Tuning a nanobody against RecX

The target is the regulatory protein RecX from Micrococcales: MTEGTDDRLAPVTYLFGAASGPDERAVRASVPRSSVEAAGAARTDARASDSGVPVGAAAADVAPEWNDAWGSDVEIAVADLDVERISMKALGRRPLSRRELERVLRDQGVDDDAIVRESERLVRVGLLDDEALAQTLVGTLQERKGLGRSAIAAELARRMLAPSAIEYALELIDTGDELARAREVGRKRAAQLSSLDRDTAVRRLSGYLARRGYSGSTVRSVVDQLLPARGAGTAVRFR

The starting nanobody, numbered sequentially like the target, is: EVQLVESGGGLVQAGGSLRLSCVASGITLENYVLAWYRQPPGNERDWVATIYDGLEIYADSVKGRFTVSRDNAKNTLYLQMNSLEPEDTATYYCWDADSDIWGQGTLVTVSS

The two are predicted to dock like this:
Amino acid sequence: MTEGTDDRLAPVTYLFGAASGPDERAVRASVPRSSVEAAGAARTDARASDSGVPVGAAAADVAPEWNDAWGSDVEIAVADLDVERISMKALGRRPLSRRELERVLRDQGVDDDAIVRESERLVRVGLLDDEALAQTLVGTLQERKGLGRSAIAAELARRMLAPSAIEYALELIDTGDELARAREVGRKRAAQLSSLDRDTAVRRLSGYLARRGYSGSTVRSVVDQLLPARGAGTAVRFR
Amino acid sequence: EVQLVESGGGLVQAGGSLRLSCVASGITLENYVLAWYRQPPGNERDWVATIYDGLEIYADSVKGRFTVSRDNAKNTLYLQMNSLEPEDTATYYCWDADSDIWGQGTLVTVSS
Repeated sequence: MTEGTDDRLAPVTYLFGAASGPDERAVRASVPRSSVEAAGAARTDARASDSGVPVGAAAADVAPEWNDAWGSDVEIAVADLDVERISMKALGRRPLSRRELERVLRDQGVDDDAIVRESERLVRVGLLDDEALAQTLVGTLQERKGLGRSAIAAELARRMLAPSAIEYALELIDTGDELARAREVGRKRAAQLSSLDRDTAVRRLSGYLARRGYSGSTVRSVVDQLLPARGAGTAVRFR
Repeated sequence: EVQLVESGGGLVQAGGSLRLSCVASGITLENYVLAWYRQPPGNERDWVATIYDGLEIYADSVKGRFTVSRDNAKNTLYLQMNSLEPEDTATYYCWDADSDIWGQGTLVTVSS
């Protein structure tokens, strides 16, 4: 915790900023891989010509400008390797949803076809798994941040997890555990409201718990327990 | 470039209703994760509602009173706010998760 108020439930764009911090300078620099026209052209050209490959005839139609008629397939393969490095770096920092990974790639200037190829590959090999990530996040948000169902749902949606993965993960939340968490969080807050009239304290405590994502029924239950009505509707205390 | 522009804010009495609009340009709203946030005066920005495909999620403080929706033909996200309370006074922002773009906000003031 860096500051006294470490209650930023709002997702830290800064964490994604590192992954989604496209560098315009880098983008421009990476486009022209030095059209060497490129590079070892002298020897490579000679070898490509002599390796029994149909030289140039087929490659001319797809040739990028960097010195070889068949360089288009090579540049695609090199670009895919660059895409894999980007995705592996991003996933090495933290687990991502499929759409988060696609945004990282898009921010780096990767074209749509390459984005689809890479995200599909990562799903196939299990490095992108929205259902697993959603379930892990539910546990983390409950245990480390004491959040209720709706705040958890909002965070899962902010992470752009698939709606079916969100719905399934939320179904796993135990209502009894959620109520116990709401009561603990509410108890600490209620102590701070003891100088207020009851109606004001009820509004403040209810708002506080609602902002943490607890359901209306949970909020009402906790508020009634922590701030019980006195004389509401009739009862006069004579003792 | 992606741009979100909110409108429809204003002054309203408690118990009243308002409908906010967020018009998008540079993106198609279909299948996007879109949300409304609000920033009460002097406070942090609070989440209000999210729409994602067929999924609608609401903060409990607004559930039953607010409805998020979108009109793909107009490329517009809406927030219908009913039974407004003074605590709903805030600047309301729309947000697109895919682009991480925010609108500039529209002020809603609810008088008692």

Nothing here is measured in an experiment; all structures and binding effects are computational predictions.

1. Would one expect the binder carrying N31T and Y52T to bind less well than the starting design, our first baseline? Yes, weaker binding is predicted. The binder's N31, in CDR1, only grazes target R99, whereas its Y52, in CDR2, hydrogen-bonds to R99 and lies against both R99 and M160. With two threonines, the binder cannot be placed reliably. Threonine lacks tyrosine's reach and broad ring, a plausible cause, though the mutations are not tested apart. Both are discarded.

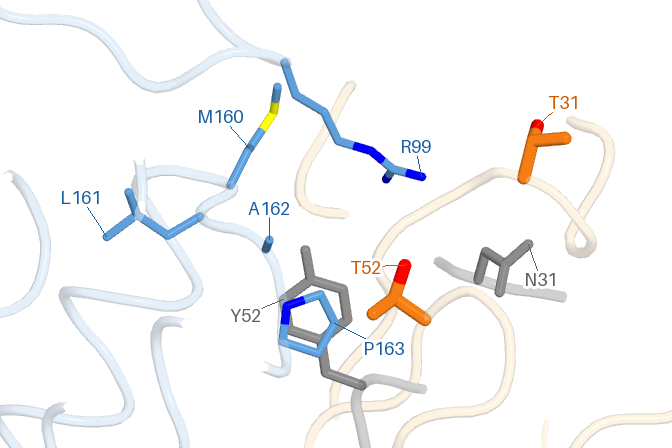
Y52T and N31T near target R99, M160 and P163, with old side chains in gray, new ones in orange and target residues in blue. These views use one predicted model apiece and draw its polar contacts as dashes; some don't hold up in repeat predictions, and the text doesn't count them.

2. Do A59K and S99G give the binder better affinity than the baseline has? Yes, better predicted affinity. The new lysine in CDR2 brushes target R211, where alanine made no steady contact, and CDR3 position 99 makes none before or after. The larger changes come elsewhere as the binder resettles: its Y52 gains a hydrogen bond to the backbone of target L161 and contact with I166, and its D53 meets target P163. The benefit may therefore be indirect, and neither mutation can claim it alone. Both enter the baseline.

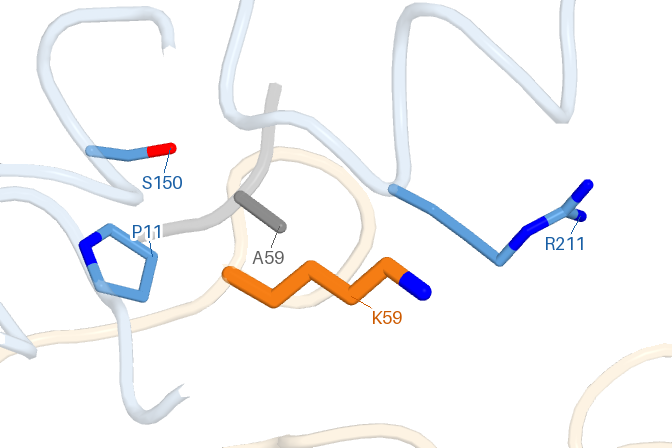
A59K with target P11, S150 and R211.

3. Would the variant with I57L and A97V be a stronger or a weaker candidate? Weaker, the prediction suggests. Binder position 57, in CDR2, still rests on target A153, and position 97, in CDR3, still rests on target R158, but the binder sits in a different orientation. Moving a branch point or adding bulk could upset a close fit, although the unchanged partners do not explain the loss. The baseline stays.

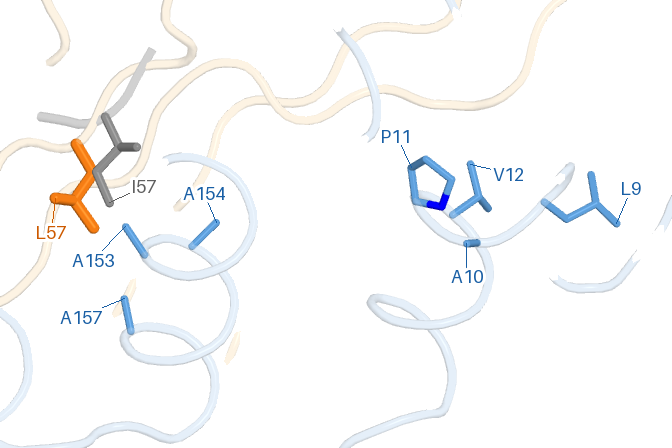
I57L with target A153, A154 and A157 among the residues shown.

4. Relative to the baseline, is the variant with I57P and D100N a tighter or a looser binder? Much looser, as modelled. Beforehand, the binder's I57 covers target A153, while D100 in CDR3 just reaches target A18. Afterwards, no dependable binding arrangement emerges. Proline removes a backbone NH and restricts the chain, which could distort CDR2, but this pair alone cannot assign the blame. Neither is kept.

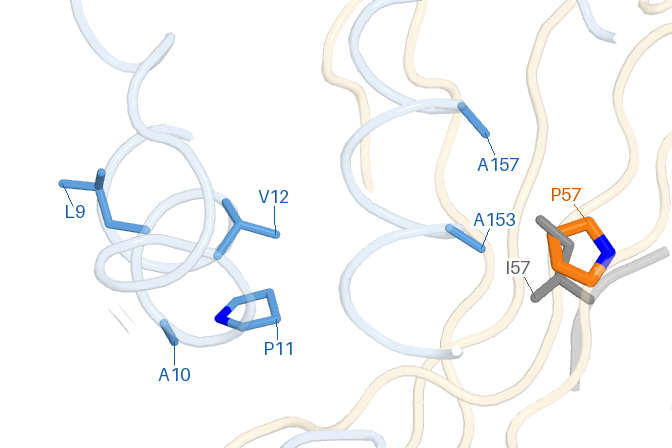
I57P with target A153, A157 and the stretch from L9 to V12.

5. Gain, loss or no change from Y52L? A large predicted loss. In the baseline, the binder's Y52 nestles among target R99, A157, M160, L161, P163 and I166, and hydrogen-bonds to the backbone of M160 and L161. With leucine, the model finds no convincing complex. Leucine is hydrophobic but has neither the flat ring nor the hydroxyl, so this site seems to need tyrosine's combination of shape and polarity. This also makes Y52T the likelier culprit in trial 1. Tyrosine stays.

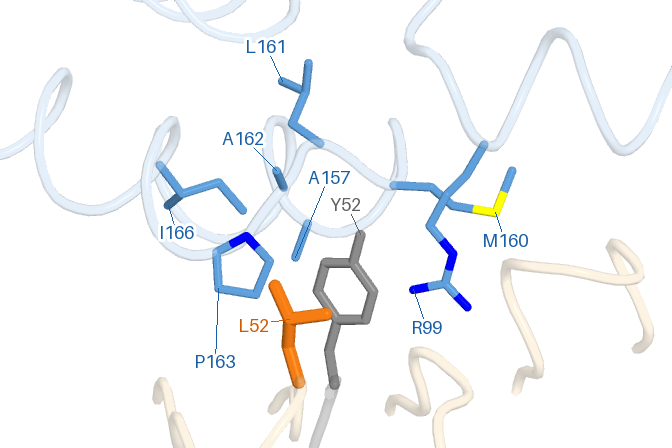
Y52L with target R99, A157, M160, L161, P163 and I166.

6. Does D100N on its own make this a better or a worse binder? Neither; predicted binding stays comparable. The binder moves a little, trading the aspartate's faint contact with target A18 for the asparagine's equally faint one with G17. A charge at this fringe appears dispensable, which points to I57P as the main trouble in trial 4. The baseline keeps D100.

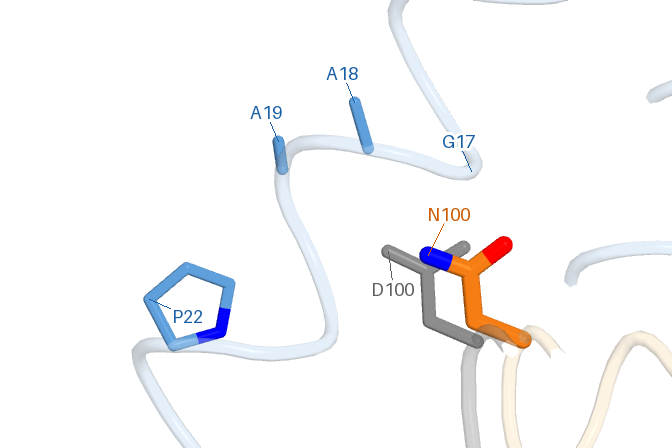
D100N with target G17, A18, A19 and P22.

7. Would one anticipate poorer binding with Y32D and A97V than with the baseline? Yes, poorer binding is anticipated. Binder position 32, in CDR1, skims target R99 as either tyrosine or aspartate, and valine at 97 keeps alanine's contact with target R158. The binder's seating changes somewhat, but the contacts offer no clear explanation. A97V has now appeared in two weaker variants, which casts suspicion on it without isolating it. The pair is dropped.

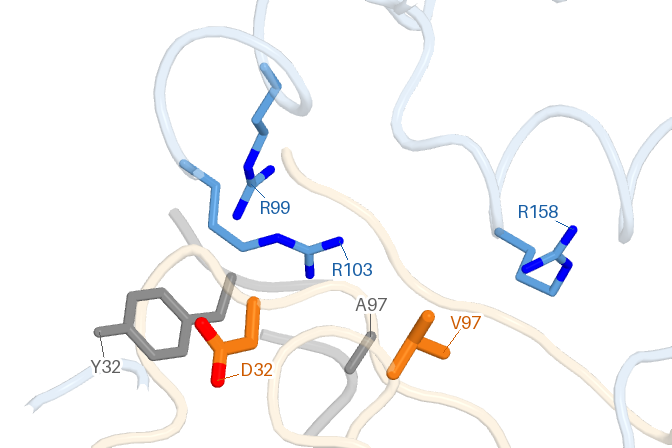
A97V and Y32D with target R99, R103 and R158.

8. Do V33G and D100Q improve on the baseline's affinity? No, predicted affinity is far poorer. The binder's V33, in CDR1, presses against target A157 and M160, while D100 has only its marginal contact with target A18. The variant has no trustworthy placement. Glycine strips away a hydrophobic side chain and loosens the backbone. Since position 100 has already tolerated an amide, V33G is the likelier cause, though that is an inference. The baseline is unchanged.

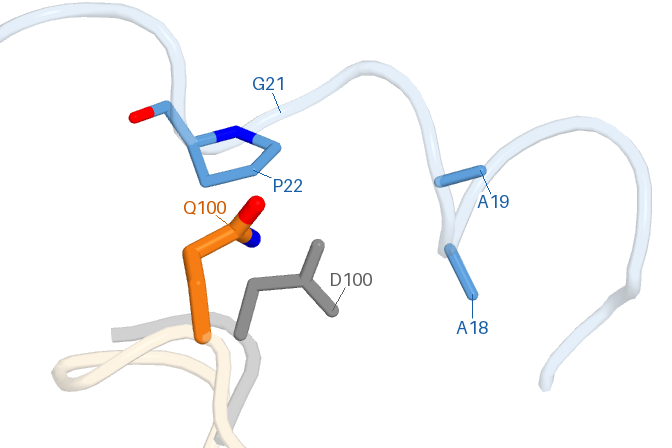
D100Q, laid onto the earlier design's pose, with target A18, A19, G21 and P22.

9. Is the I57M variant a stronger or a weaker candidate? Much weaker, by prediction. The binder's isoleucine sits against target A153, and with methionine the complex is no longer modelled with confidence. Alanine's small side chain leaves a shallow helix surface, which a compact, beta-branched residue may cover better than a long, flexible one. The leucine and proline variants fit that reading, though each carried a second mutation. I57 remains.

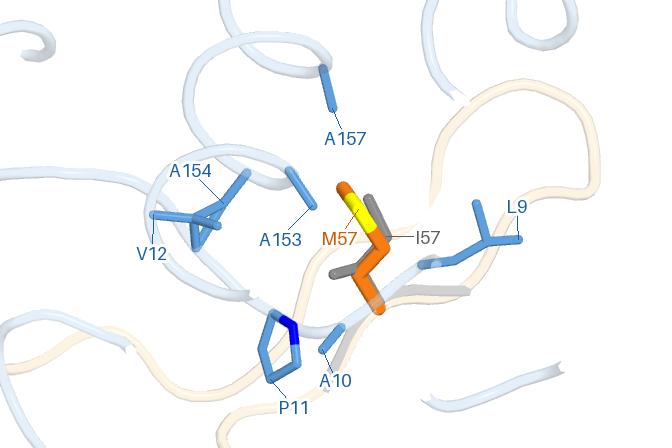
I57M, laid onto the earlier design's pose, with target A153, A154 and A157 among the residues shown.

10. Compared with the baseline, does the A97S variant bind more tightly or more loosely? Much more tightly, in the prediction. The binder's alanine lay against target R158, whereas serine lightly touches target R103. As the binder adjusts, its D53 forms a salt bridge with target R99 and its K59 settles against target A210, while the backbone hydrogen bond from its N31 to R99 disappears. A small polar residue may suit these arginine-rich surroundings and allow a better overall fit, since serine's own contact is too slight to explain the gain. A97S joins the baseline.

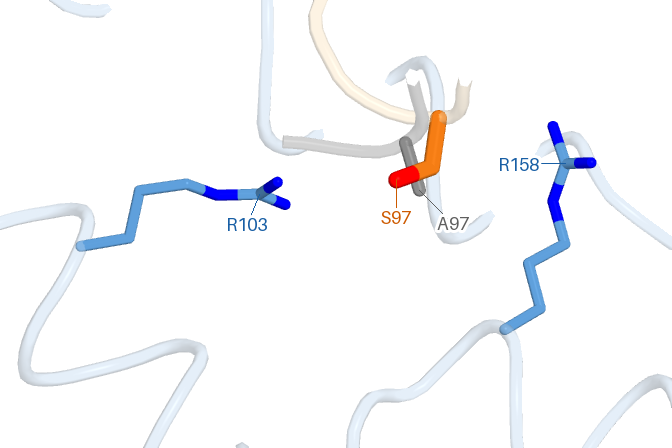
A97S with target R103 and R158.

11. Gain, loss or no change from Y32L with D53I? A large computed loss. The binder's Y32 grazed target R103, and leucine has no steady partner. In CDR2, D53 lay against target R99 and P163 and formed a salt bridge with R99; isoleucine only brushes the two as the binder shifts. Losing both the charge pairing and the close contact may be costly, although Y32L could contribute. Neither mutation is carried forward.

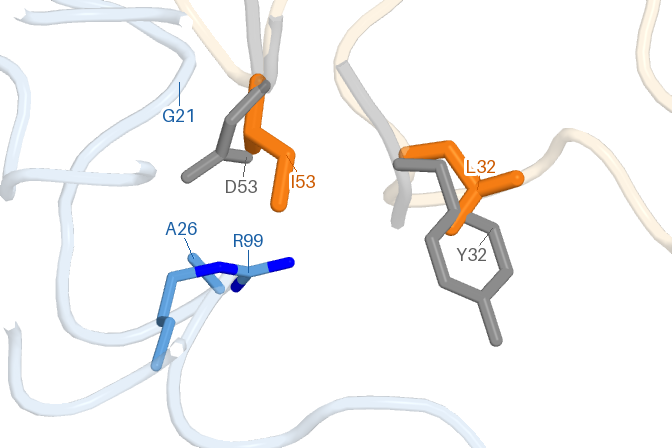
D53I and Y32L, with the old binder laid onto the new pose, beside target G21, A26 and R99.

12. How would you judge Y58D with K59H: a better or a worse binder? A far worse one, as predicted. Binder position 58, in CDR2, stays in slight contact with target S150. Histidine at 59 keeps lysine's contact with target A210 and adds a hydrogen bond to its backbone, and after a shift the backbone of binder S97 bonds to target R103. These contacts do not account for the loss, and they show that extra hydrogen bonds need not make a better design. The baseline holds.

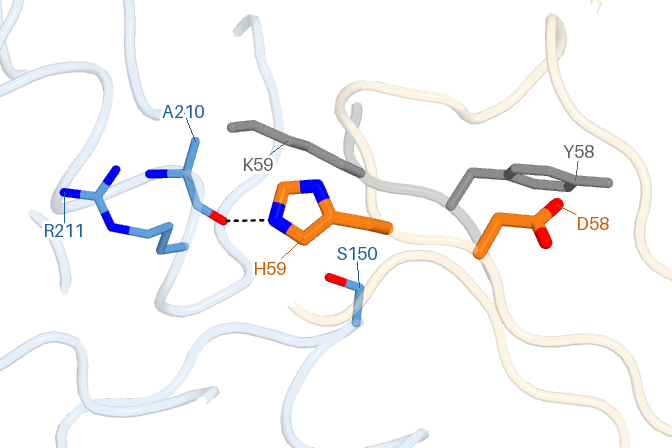
K59H and Y58D with target S150, A210 and R211.

13. Would one expect D53M with K59V to bind less well than the baseline? No, comparable binding is expected. Methionine at binder position 53 gives up the salt bridge but stays snug against target R99 and P163. Valine at 59 has less contact with target A210, while the binder's framework D46 gains a salt bridge to target R211 as the complex adjusts. The new bridge may offset the old, or close contact at 53, which isoleucine lacked, may matter more than charge. The baseline retains D53 and K59.

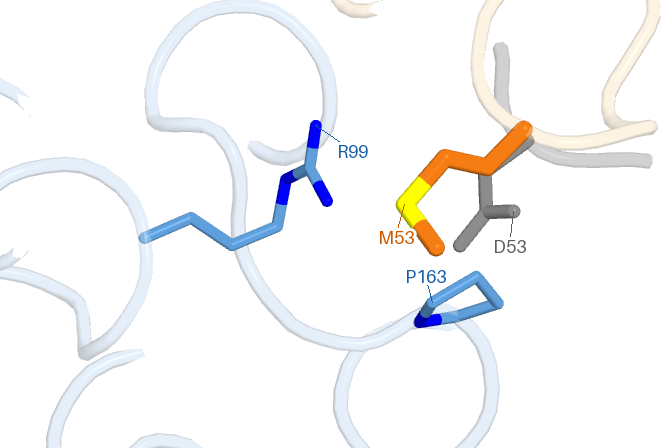
D53M with target R99 and P163.

14. Does S97E give the binder better affinity than the baseline has? No, far poorer predicted affinity. The binder's serine just touches target R103, so an acidic replacement might seem attractive, yet the glutamate variant cannot be positioned with any certainty. The longer side chain may simply not fit, whatever its charge, in keeping with the weaker variants that carried valine here. Serine is retained.

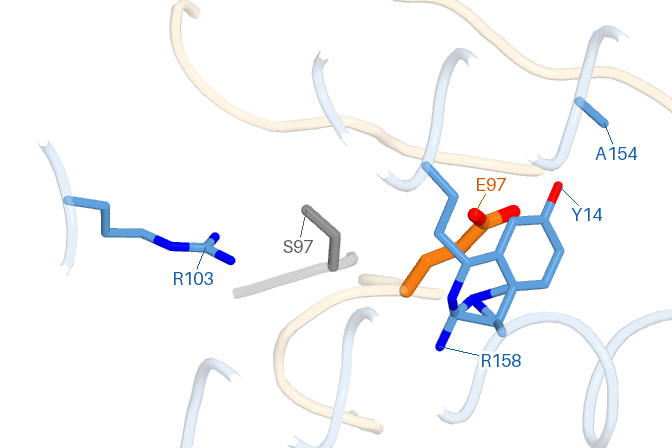
S97E, laid onto the earlier design's pose, with target Y14, R103, A154 and R158.

15. Would Y32D with L34N make a stronger or a weaker candidate? Stronger, it seems from the prediction. The binder's Y32 loses its light touch on target R103, and neither new CDR1 residue makes steady contact with the target. The binder repositions a little, perhaps through altered loop shape or charge, but direct contacts do not explain the gain. Y32D was part of a weaker variant in trial 7, so its companion mutation or the changed baseline evidently matters. Both mutations are adopted.

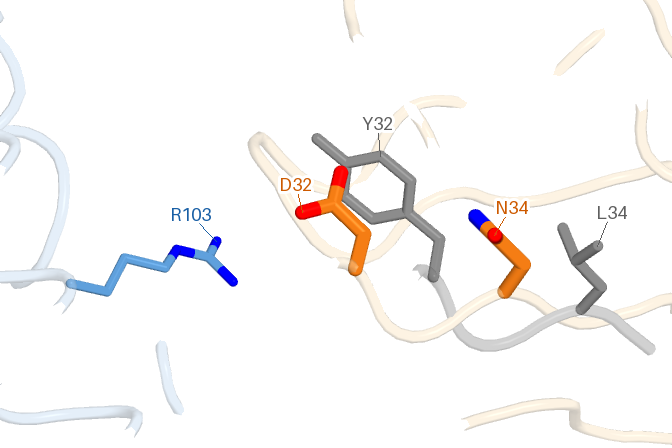
Y32D and L34N with target R103.

16. Relative to the baseline, is the variant with L55F and S97Y a tighter or a looser binder? Far looser, as computed. The binder's L55, in CDR2, covers target P163 and I166; phenylalanine keeps P163 but exchanges I166 for R99. Tyrosine at 97 leaves target R103, lies against target R25 and R158, and hydrogen-bonds to R28. The binder adopts another orientation altogether, perhaps because one or both rings are too bulky for the previous fit. Both mutations are set aside.

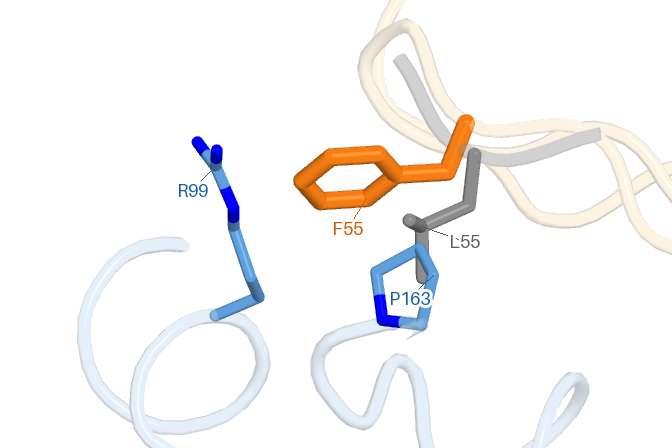
L55F, with the old binder laid onto the new pose, beside target R99 and P163.

17. Gain, loss or no change from Y52V with D98N? A large predicted loss. The binder's Y52 contacts target R99, A157, M160, L161 and I166, with hydrogen bonds to R99 and the backbone of M160 and L161. Its D98, in CDR3, forms a salt bridge with target R103. Valine lacks the ring and hydroxyl, asparagine lacks the charge, and no reliable complex results. Trial 5 suggests that losing tyrosine could be enough, leaving the cost of D98N unknown. The baseline stands.

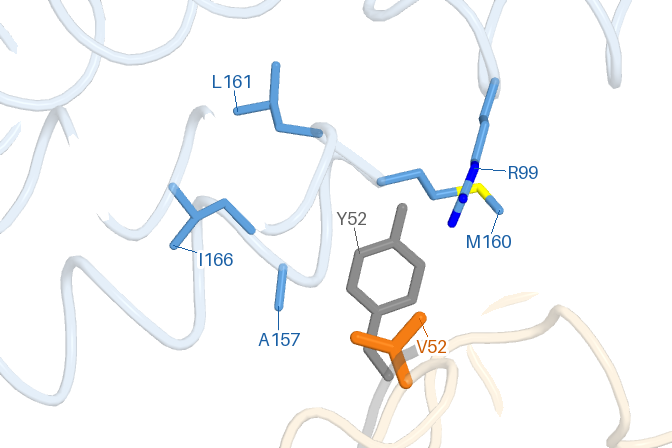
Y52V, laid onto the earlier design's pose, with target R99, A157, M160, L161 and I166.

The best design is the baseline from trial 15, carrying Y32D, L34N, A59K, A97S and S99G. It has a confidently modelled interface and is predicted to bind far better than the start. Its sequence is: EVQLVESGGGLVQAGGSLRLSCVASGITLENDVNAWYRQPPGNERDWVATIYDGLEIYKDSVKGRFTVSRDNAKNTLYLQMNSLEPEDTATYYCWDSDGDIWGQGTLVTVSS

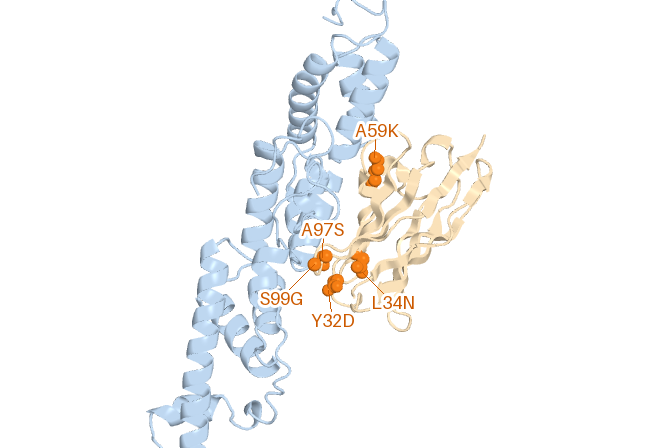
The final complex, with the target in pale blue, the binder in pale orange and side chains that differ from the start as orange spheres.

What does RecX want from a binder? The predictions favor tyrosine at binder position 52, with its ring among target R99, A157, M160, L161 and I166 and its hydrogen bonds intact. Around it they favor compact hydrophobic residues: V33 against target A157 and R158, L55 against P163 and I166, and I57 against A153 and A154. Binder D53 and D98 pair with target R99 and R103, although methionine at 53 is tolerated alongside K59V. Never varied, but also part of the interface, are binder W47 on target S150 and A154, W95 on R158, D46 on R211, and D60 on S215 and the backbone of G216.

The predictions also favor a small side chain at binder position 97, with serine the best tried. They argue against enlarging it, replacing Y52, reshaping I57 and, less certainly, removing the side chain of V33. The mutations that are kept make little direct contact, so the favored approach is to preserve the central contacts and adjust the neighboring residues that may influence how the binder sits.